# An antibody Fv against a Duganella DUF2917 domain-containing protein

## The target surface

The surface covered by this antibody Fv, on a DUF2917 domain-containing protein from Duganella, consisted of several strands and their flanking loops, and mixed exposed hydrophobic side chains with charged and polar ones. All structures and binding effects described here were computed, and none was measured.

Target sequence: MKPQLISVQQGQAEYRLSENHPLRIAHAAGRRIECLDGTAWITAYNEKTDFVLRRGQSFEVPNDGLMLIEAVGASMVRVRLPAARPSRFRRAVGFLLRN

Starting design: VH: QVQLVQSGAEVKKPGASVKVSCKGSGYDFEGYYMHWVRQAPGQRLEWIGEILPEDGDTKYNQKFKGRVTLTVDISASTAYMELSSLRSEDTAVYYCARARYVGSSPLGIWGQGTLVTVSS VL: DVVMTQSPLSLPVTPGEPASISCRSSQSLVHSNGKTFLNWYLQKPGQSPQLLIYGASNRHSGVPDRFSGSGSGTDFTLKISRVEAEDVGVYYCMQTLHTPYTFGQGTKVEIK

Numbering is sequential along each chain. Binder residues carry the label VH or VL, and unlabelled residues belong to the target.

The strands presented R24, W41, T43, L68 and E70, while the loops supplied N20, P22, K48, T49 and L66. At the start, CDR-H1 lay along N20, P22 and R24, CDR-H3 crossed the strands, and CDR-L1 met K48 and T49. Each design was made from the running best, initially the starting design, and compared with it.

## The VH loops and the central strands

VH D28Y + VH Y101I ranked lower than the starting design. In CDR-H1, the aspartate had formed a salt bridge with R24 and a backbone hydrogen bond with N20. In CDR-H3, the tyrosine had rested against T43, L66 and L68. The new complex could not be modelled reliably, and the loss of either the charge or the ring may have mattered.

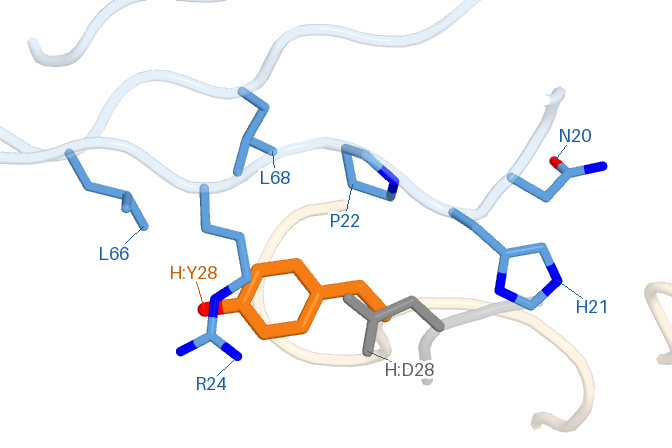
VH D28Y near N20, P22 and R24, with the old side chain gray, the new one orange and target residues blue. Here and below, any dashes link polar atoms that lie close in one sampled model; a bond that most other predictions lack is treated as absent in the text.

VH R100Y + VH V102F, both in CDR-H3, was predicted to bind worse. The arginine had lain against W41 and paired with E70, and the valine had touched T43 and K48. With aromatic rings at both positions, no dependable pose emerged to show which was at fault.

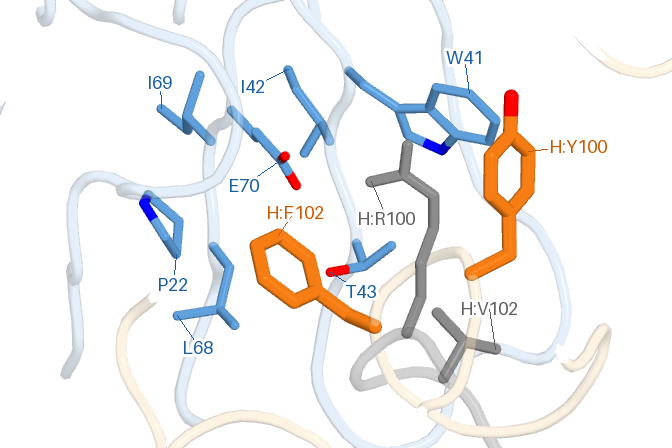
VH R100Y + VH V102F laid onto the earlier pose, near W41, T43, L68 and E70.

VH E54S, in CDR-H2, ranked about the same and was not kept. The glutamate's salt bridge with R24 disappeared and the serine made no lasting contact, but VH E30 paired with R24 instead. A nearby acid could apparently take over that role.

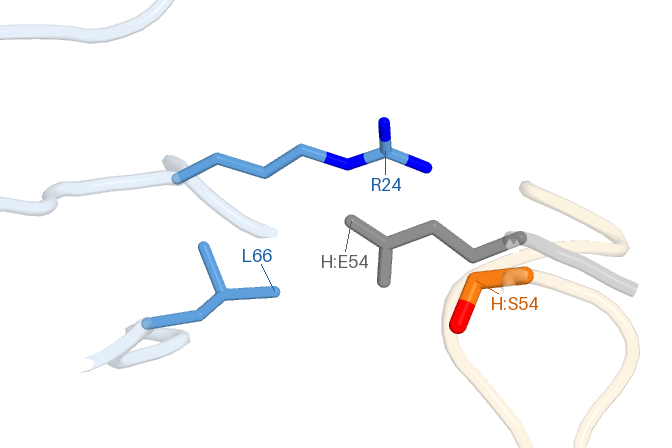
VH E54S beside R24 and L66.

VH D28L + VH R100G underperformed in silico. The mutations removed the charged partners of R24 and E70, along with the side chain covering W41, and glycine may also have loosened CDR-H3. The pose was uncertain, and these effects could not be separated.

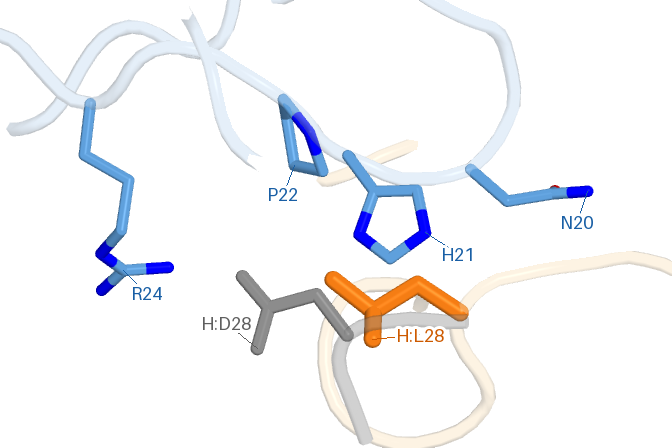
VH D28L with N20, H21, P22 and R24.

VH R98Y, at the base of CDR-H3, was predicted to impair binding. The arginine had hydrogen-bonded to N20. A rigid ring may have been unable to reproduce that reach or to support the loop in the same way, although no trustworthy model was available to check.

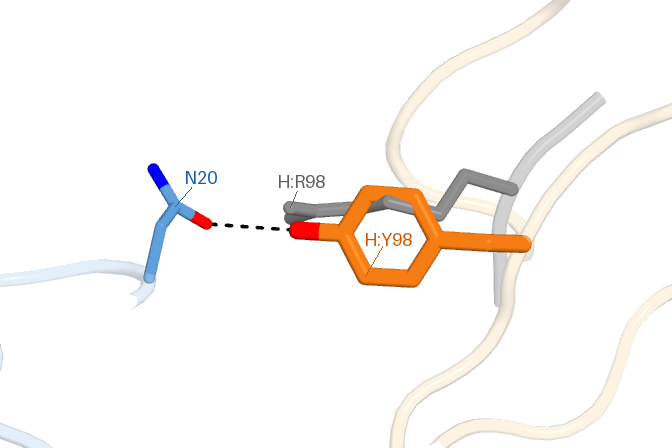
VH R98Y next to N20.

VH R100Y alone ranked level with the starting design, which remained the running best. Tyrosine gave up the arginine's W41 contact and E70 salt bridge and only grazed E19 and E70. Other contacts rearranged: VH Y101 exchanged L66 and L68 for W41, VH V102 left K48, VH E54 reached L66, and VH Y32 bonded to the N20 backbone. The salt bridge thus seemed dispensable here, which pointed to VH V102F as the liability when the two mutations were combined.

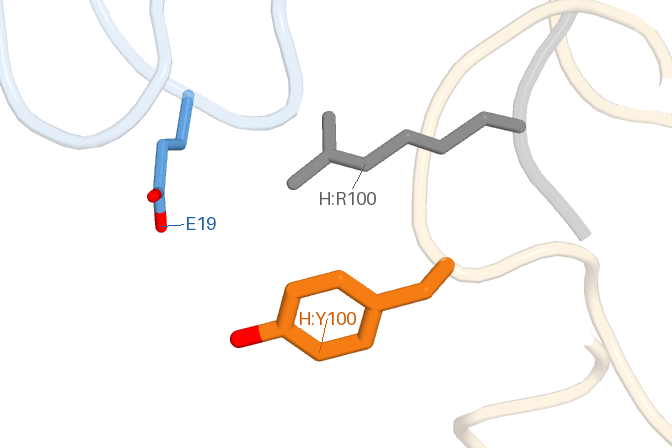
VH R100Y near E19, with the old binder laid onto the new pose.

## The tip of CDR-H3

VH S104W ranked worse. The serine had only brushed K48, so little direct contact stood to be lost. The variant had no reliable pose, but tryptophan was plausibly too bulky for a position so close to the target's K48 loop.

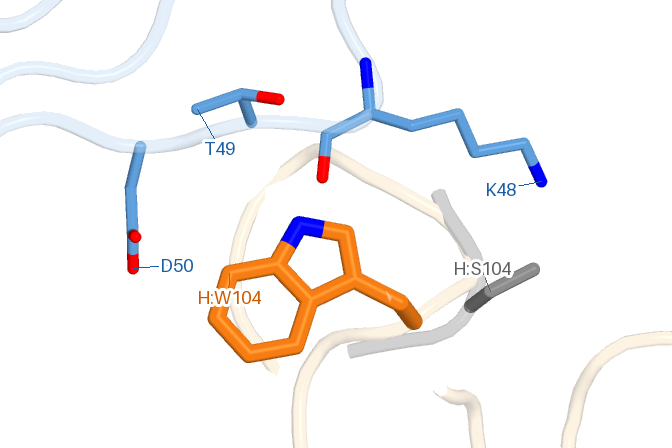
VH S104W laid onto the earlier pose, beside K48, T49 and D50.

VH Y101F + VH V102G ranked far higher and became the running best. The phenylalanine kept the contacts with T43, L66 and L68 and added A44 and Y45. Where valine had leaned on T43 and K48, glycine lay lightly against T43, E47 and D50. VH S105 gained a hydrogen bond to D50 and VH E54 reached L66, while VH D28 lost its salt bridge with R24. Removing the branched valine may have let the loop settle closer, though the two mutations were not tested singly.

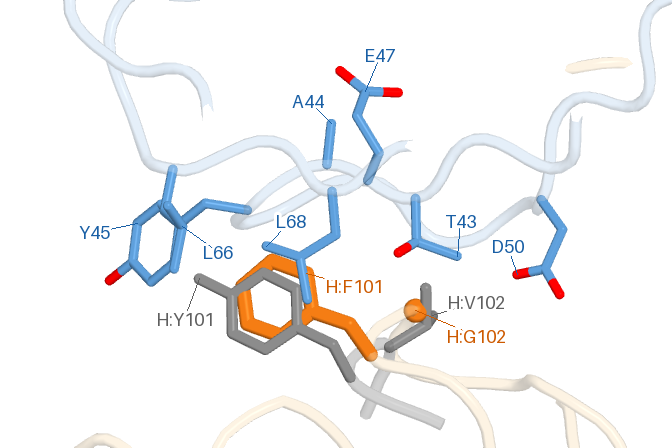
VH Y101F + VH V102G among T43, A44, Y45, E47, D50, L66 and L68.

VH G102K was predicted to bind far worse than this new running best. Although the glycine had sat near the acidic E47 and D50, a positive charge brought no benefit, and the binder could not be placed with confidence. The position seemed to need smallness or backbone freedom more than complementary charge, consistent with the earlier results for valine and phenylalanine.

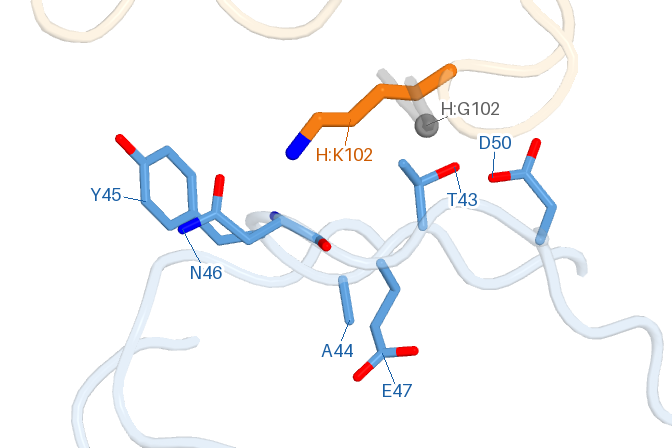
VH G102K near T43, E47 and D50.

With VH F101T, the design ranked far lower. The ring had spanned T43, A44, Y45, L66 and L68, a largely nonpolar patch that a short, polar threonine probably could not cover. No credible pose was obtained.

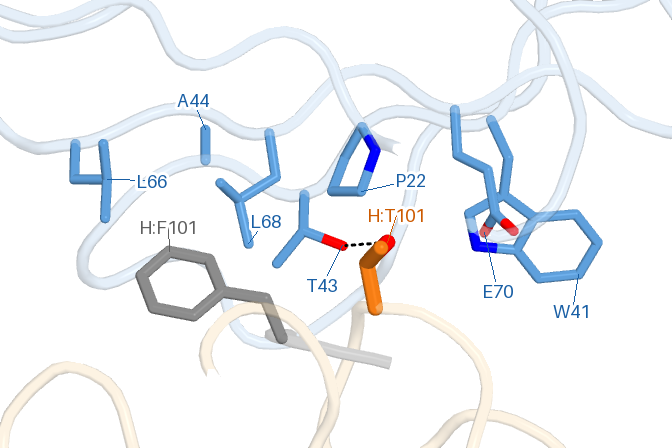
VH F101T facing T43, A44, L66 and L68.

VH S105G underperformed by a wide margin in silico and left the pose unresolved. It deleted the hydroxyl that had bonded to D50 and added flexibility to an already glycine-rich loop. Either effect could have unsettled the tip.

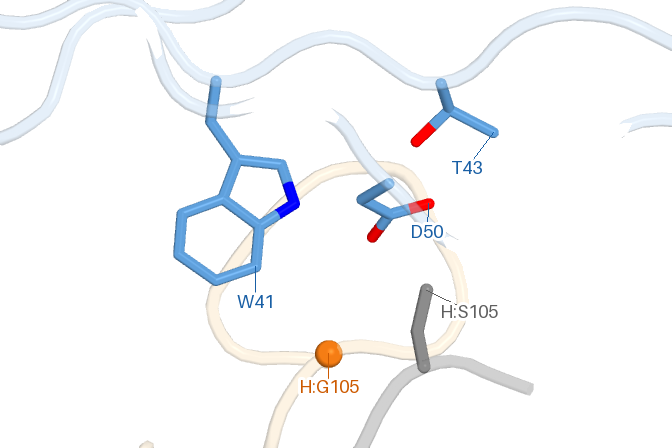
VH S105G with W41, T43 and D50.

## CDR-H1 and the neighbouring side of CDR-H3

VH Y27E + VH Y32N ranked far worse. Both CDR-H1 tyrosines had touched N20, and VH Y32 had also lain against P22 and hydrogen-bonded to E70. Smaller polar residues presumably supplied too little surface, but the complex was poorly defined and neither mutation could be singled out.

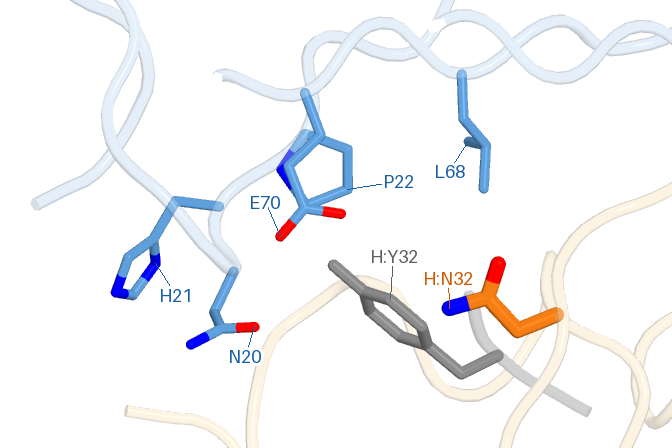
VH Y32N near N20, P22, L68 and E70.

VH R100Y + VH F101T was predicted to impair binding severely. It replaced both the arginine at W41 and E70 and the ring over the L66 and L68 patch, and gave no dependable structure. VH F101T had been very costly alone, and a tyrosine next door evidently did not rescue it.

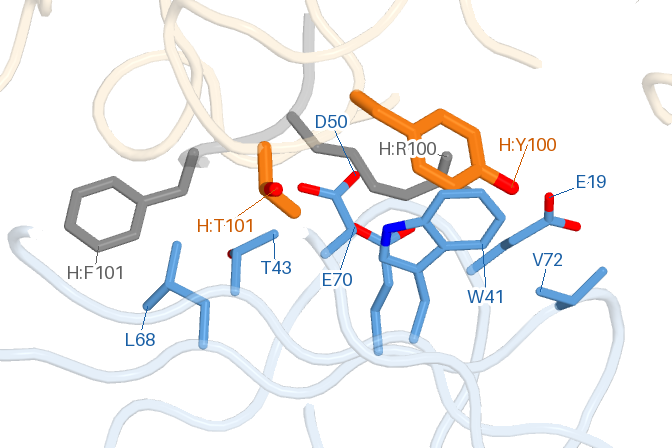
VH R100Y + VH F101T laid onto the earlier pose, near W41, T43, L68 and E70.

VH R100A + VL F37Y ranked far lower. Alanine lacked the length and charge with which arginine had engaged W41 and E70. In CDR-L1, tyrosine added a hydroxyl to a ring that already abutted K48 and T49. Without a settled pose, lost contact on VH could not be distinguished from possible crowding on VL.

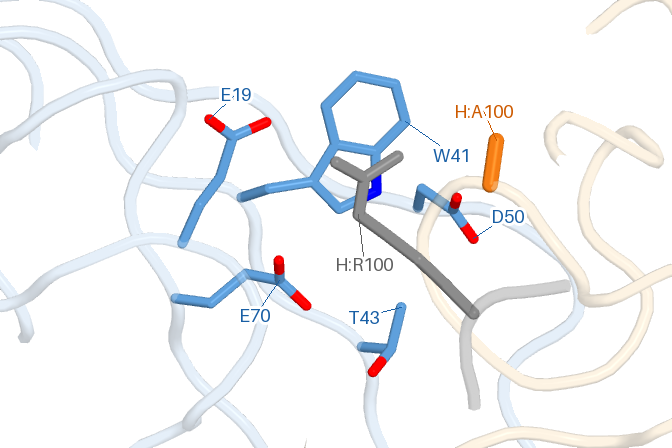
VH R100A laid onto the earlier pose, near W41, T43 and E70.

VH G31I + VH F101Y outperformed the running best in silico and was carried forward. In CDR-H1, glycine had scarcely reached R24 and L68, whereas isoleucine fitted against both and against P22. The restored tyrosine touched the same residues as phenylalanine. VH E54 left R24 and L66, and VH E30 took over the salt bridge. The added nonpolar contact was the likelier source of the gain, though it was not isolated. Because either ring reached A44 and Y45, that wider footprint probably depended on VH G102.

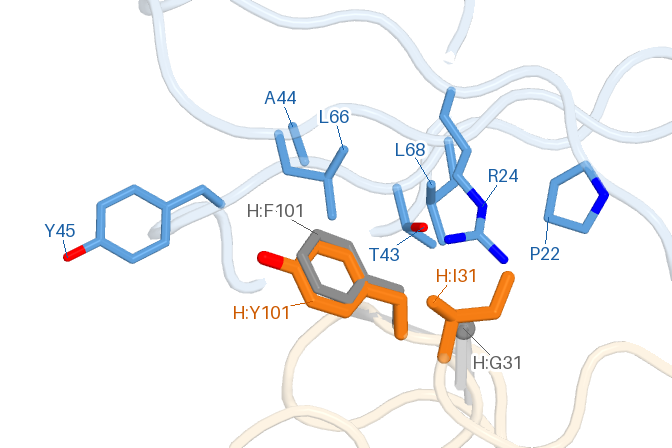
VH G31I + VH F101Y with P22, R24, T43, A44, Y45, L66 and L68.

## The VL side and the CDR-H1 edge

VH Y27F + VL Y54R was predicted to bind far worse. Phenylalanine still met N20, and the arginine in the VL framework still met W41, so the direct contacts did not explain the drop. However, VH Y32 no longer lay closely against N20, P22 and E70, suggesting an indirect shift that either mutation might have caused.

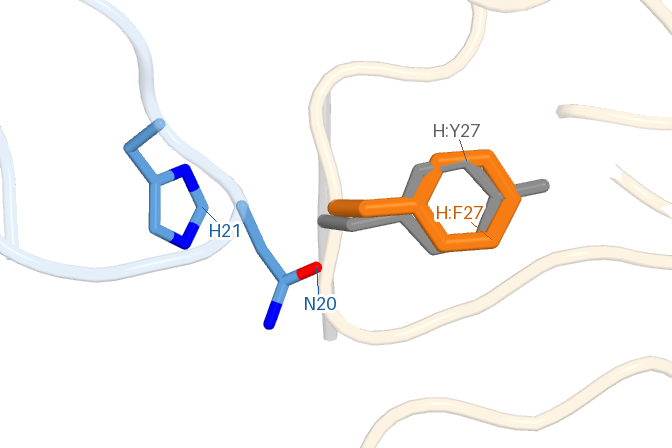
VH Y27F beside N20 and H21.

VL F37L ranked far better and became the running best. Phenylalanine had by this stage contacted only K48, whereas leucine touched both K48 and T49, and VL H31 also reached T49. Meanwhile, VH S104 traded its earlier hydrogen bond to K48 for bonds to that residue's backbone, including one from its own backbone. The smaller hydrophobic side chain appeared to let the target loop seat more closely between CDR-L1 and CDR-H3.

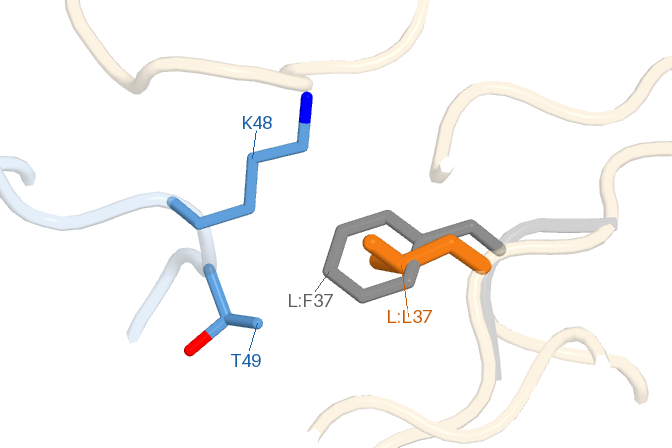
VL F37L next to K48 and T49.

VH D28T + VL L37Q ranked far lower. Threonine preserved the hydrogen bonds to N20 and H21 but not the R24 salt bridge, which the aspartate had regained in the running best. Glutamine only skimmed K48 and T49. The backbone bonds from VH G103 to E47 and from VH S104 to K48 were lost, as was the contact of VH I31 with R24, and VH K59 came near the like-charged K48. New bonds from VH E54 to R24 and from VH Y101 to T43 evidently did not compensate. Both edges of the site changed, so either mutation could have contributed.

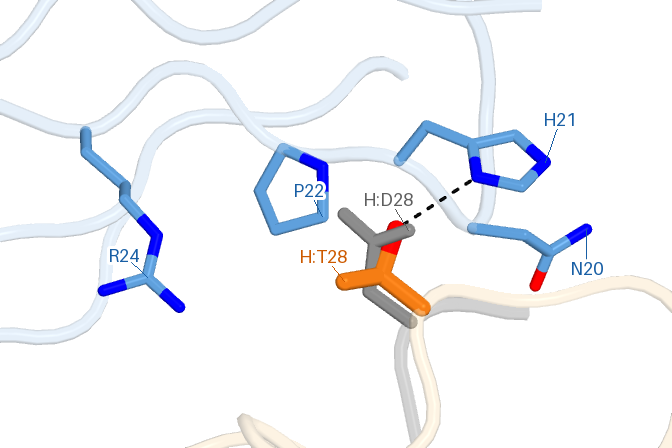
VH D28T with N20, H21, P22 and R24.

## The interface as a whole

The best design overall carried VH G31I + VH V102G + VL F37L, with VH Y101 as in the starting sequence. It ranked far higher than the start, and its interface was predicted with confidence.

Final design: VH: QVQLVQSGAEVKKPGASVKVSCKGSGYDFEIYYMHWVRQAPGQRLEWIGEILPEDGDTKYNQKFKGRVTLTVDISASTAYMELSSLRSEDTAVYYCARARYGGSSPLGIWGQGTLVTVSS VL: DVVMTQSPLSLPVTPGEPASISCRSSQSLVHSNGKTLLNWYLQKPGQSPQLLIYGASNRHSGVPDRFSGSGSGTDFTLKISRVEAEDVGVYYCMQTLHTPYTFGQGTKVEIK

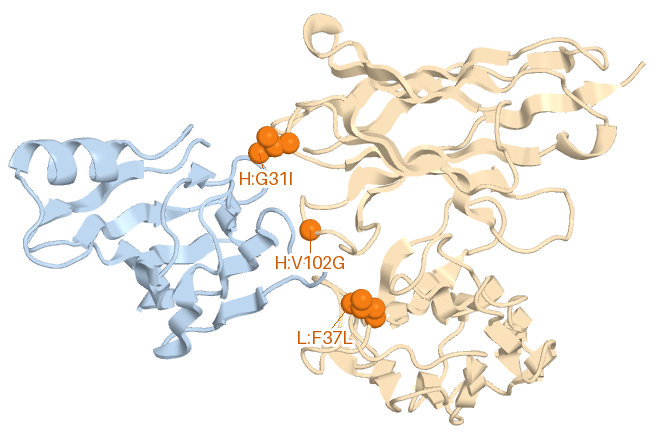
The whole final complex, with the target pale blue, the binder pale orange and side chains that differ from the start as orange spheres.

At the centre of the site, the predictions favored an aromatic ring at VH 101, either tyrosine or phenylalanine, over T43, A44, Y45, L66 and L68. They favored small residues immediately after it: glycine at VH 102, VH G103 and VH S104 bonding to the backbone of E47 and K48, and VH S105 offering a hydroxyl to D50. On either side they favored medium-sized aliphatic residues, with isoleucine at VH 31 against P22, R24 and L68, and leucine at VL 37 against K48 and T49.

The highest-ranked designs also retained VH Y27, VH Y32 and VH R98 around N20, VL Y54 on W41, and acidic residues within reach of R24, although the particular acid varied. VH R100 suited W41 and E70, but tyrosine was tolerated there in the starting design.

The predictions disfavored large side chains at VH 102 or VH 104, loss of the ring at VH 101, glycine at VH 105 and tyrosine at VH 98. More polar residues at VL 37 and replacements of VH D28 also ranked lower, though only ever tested alongside other mutations. Overall, predicted binding benefited from covering the target's exposed nonpolar surface while leaving room for its loop from E47 to D50 to hydrogen-bond with CDR-H3.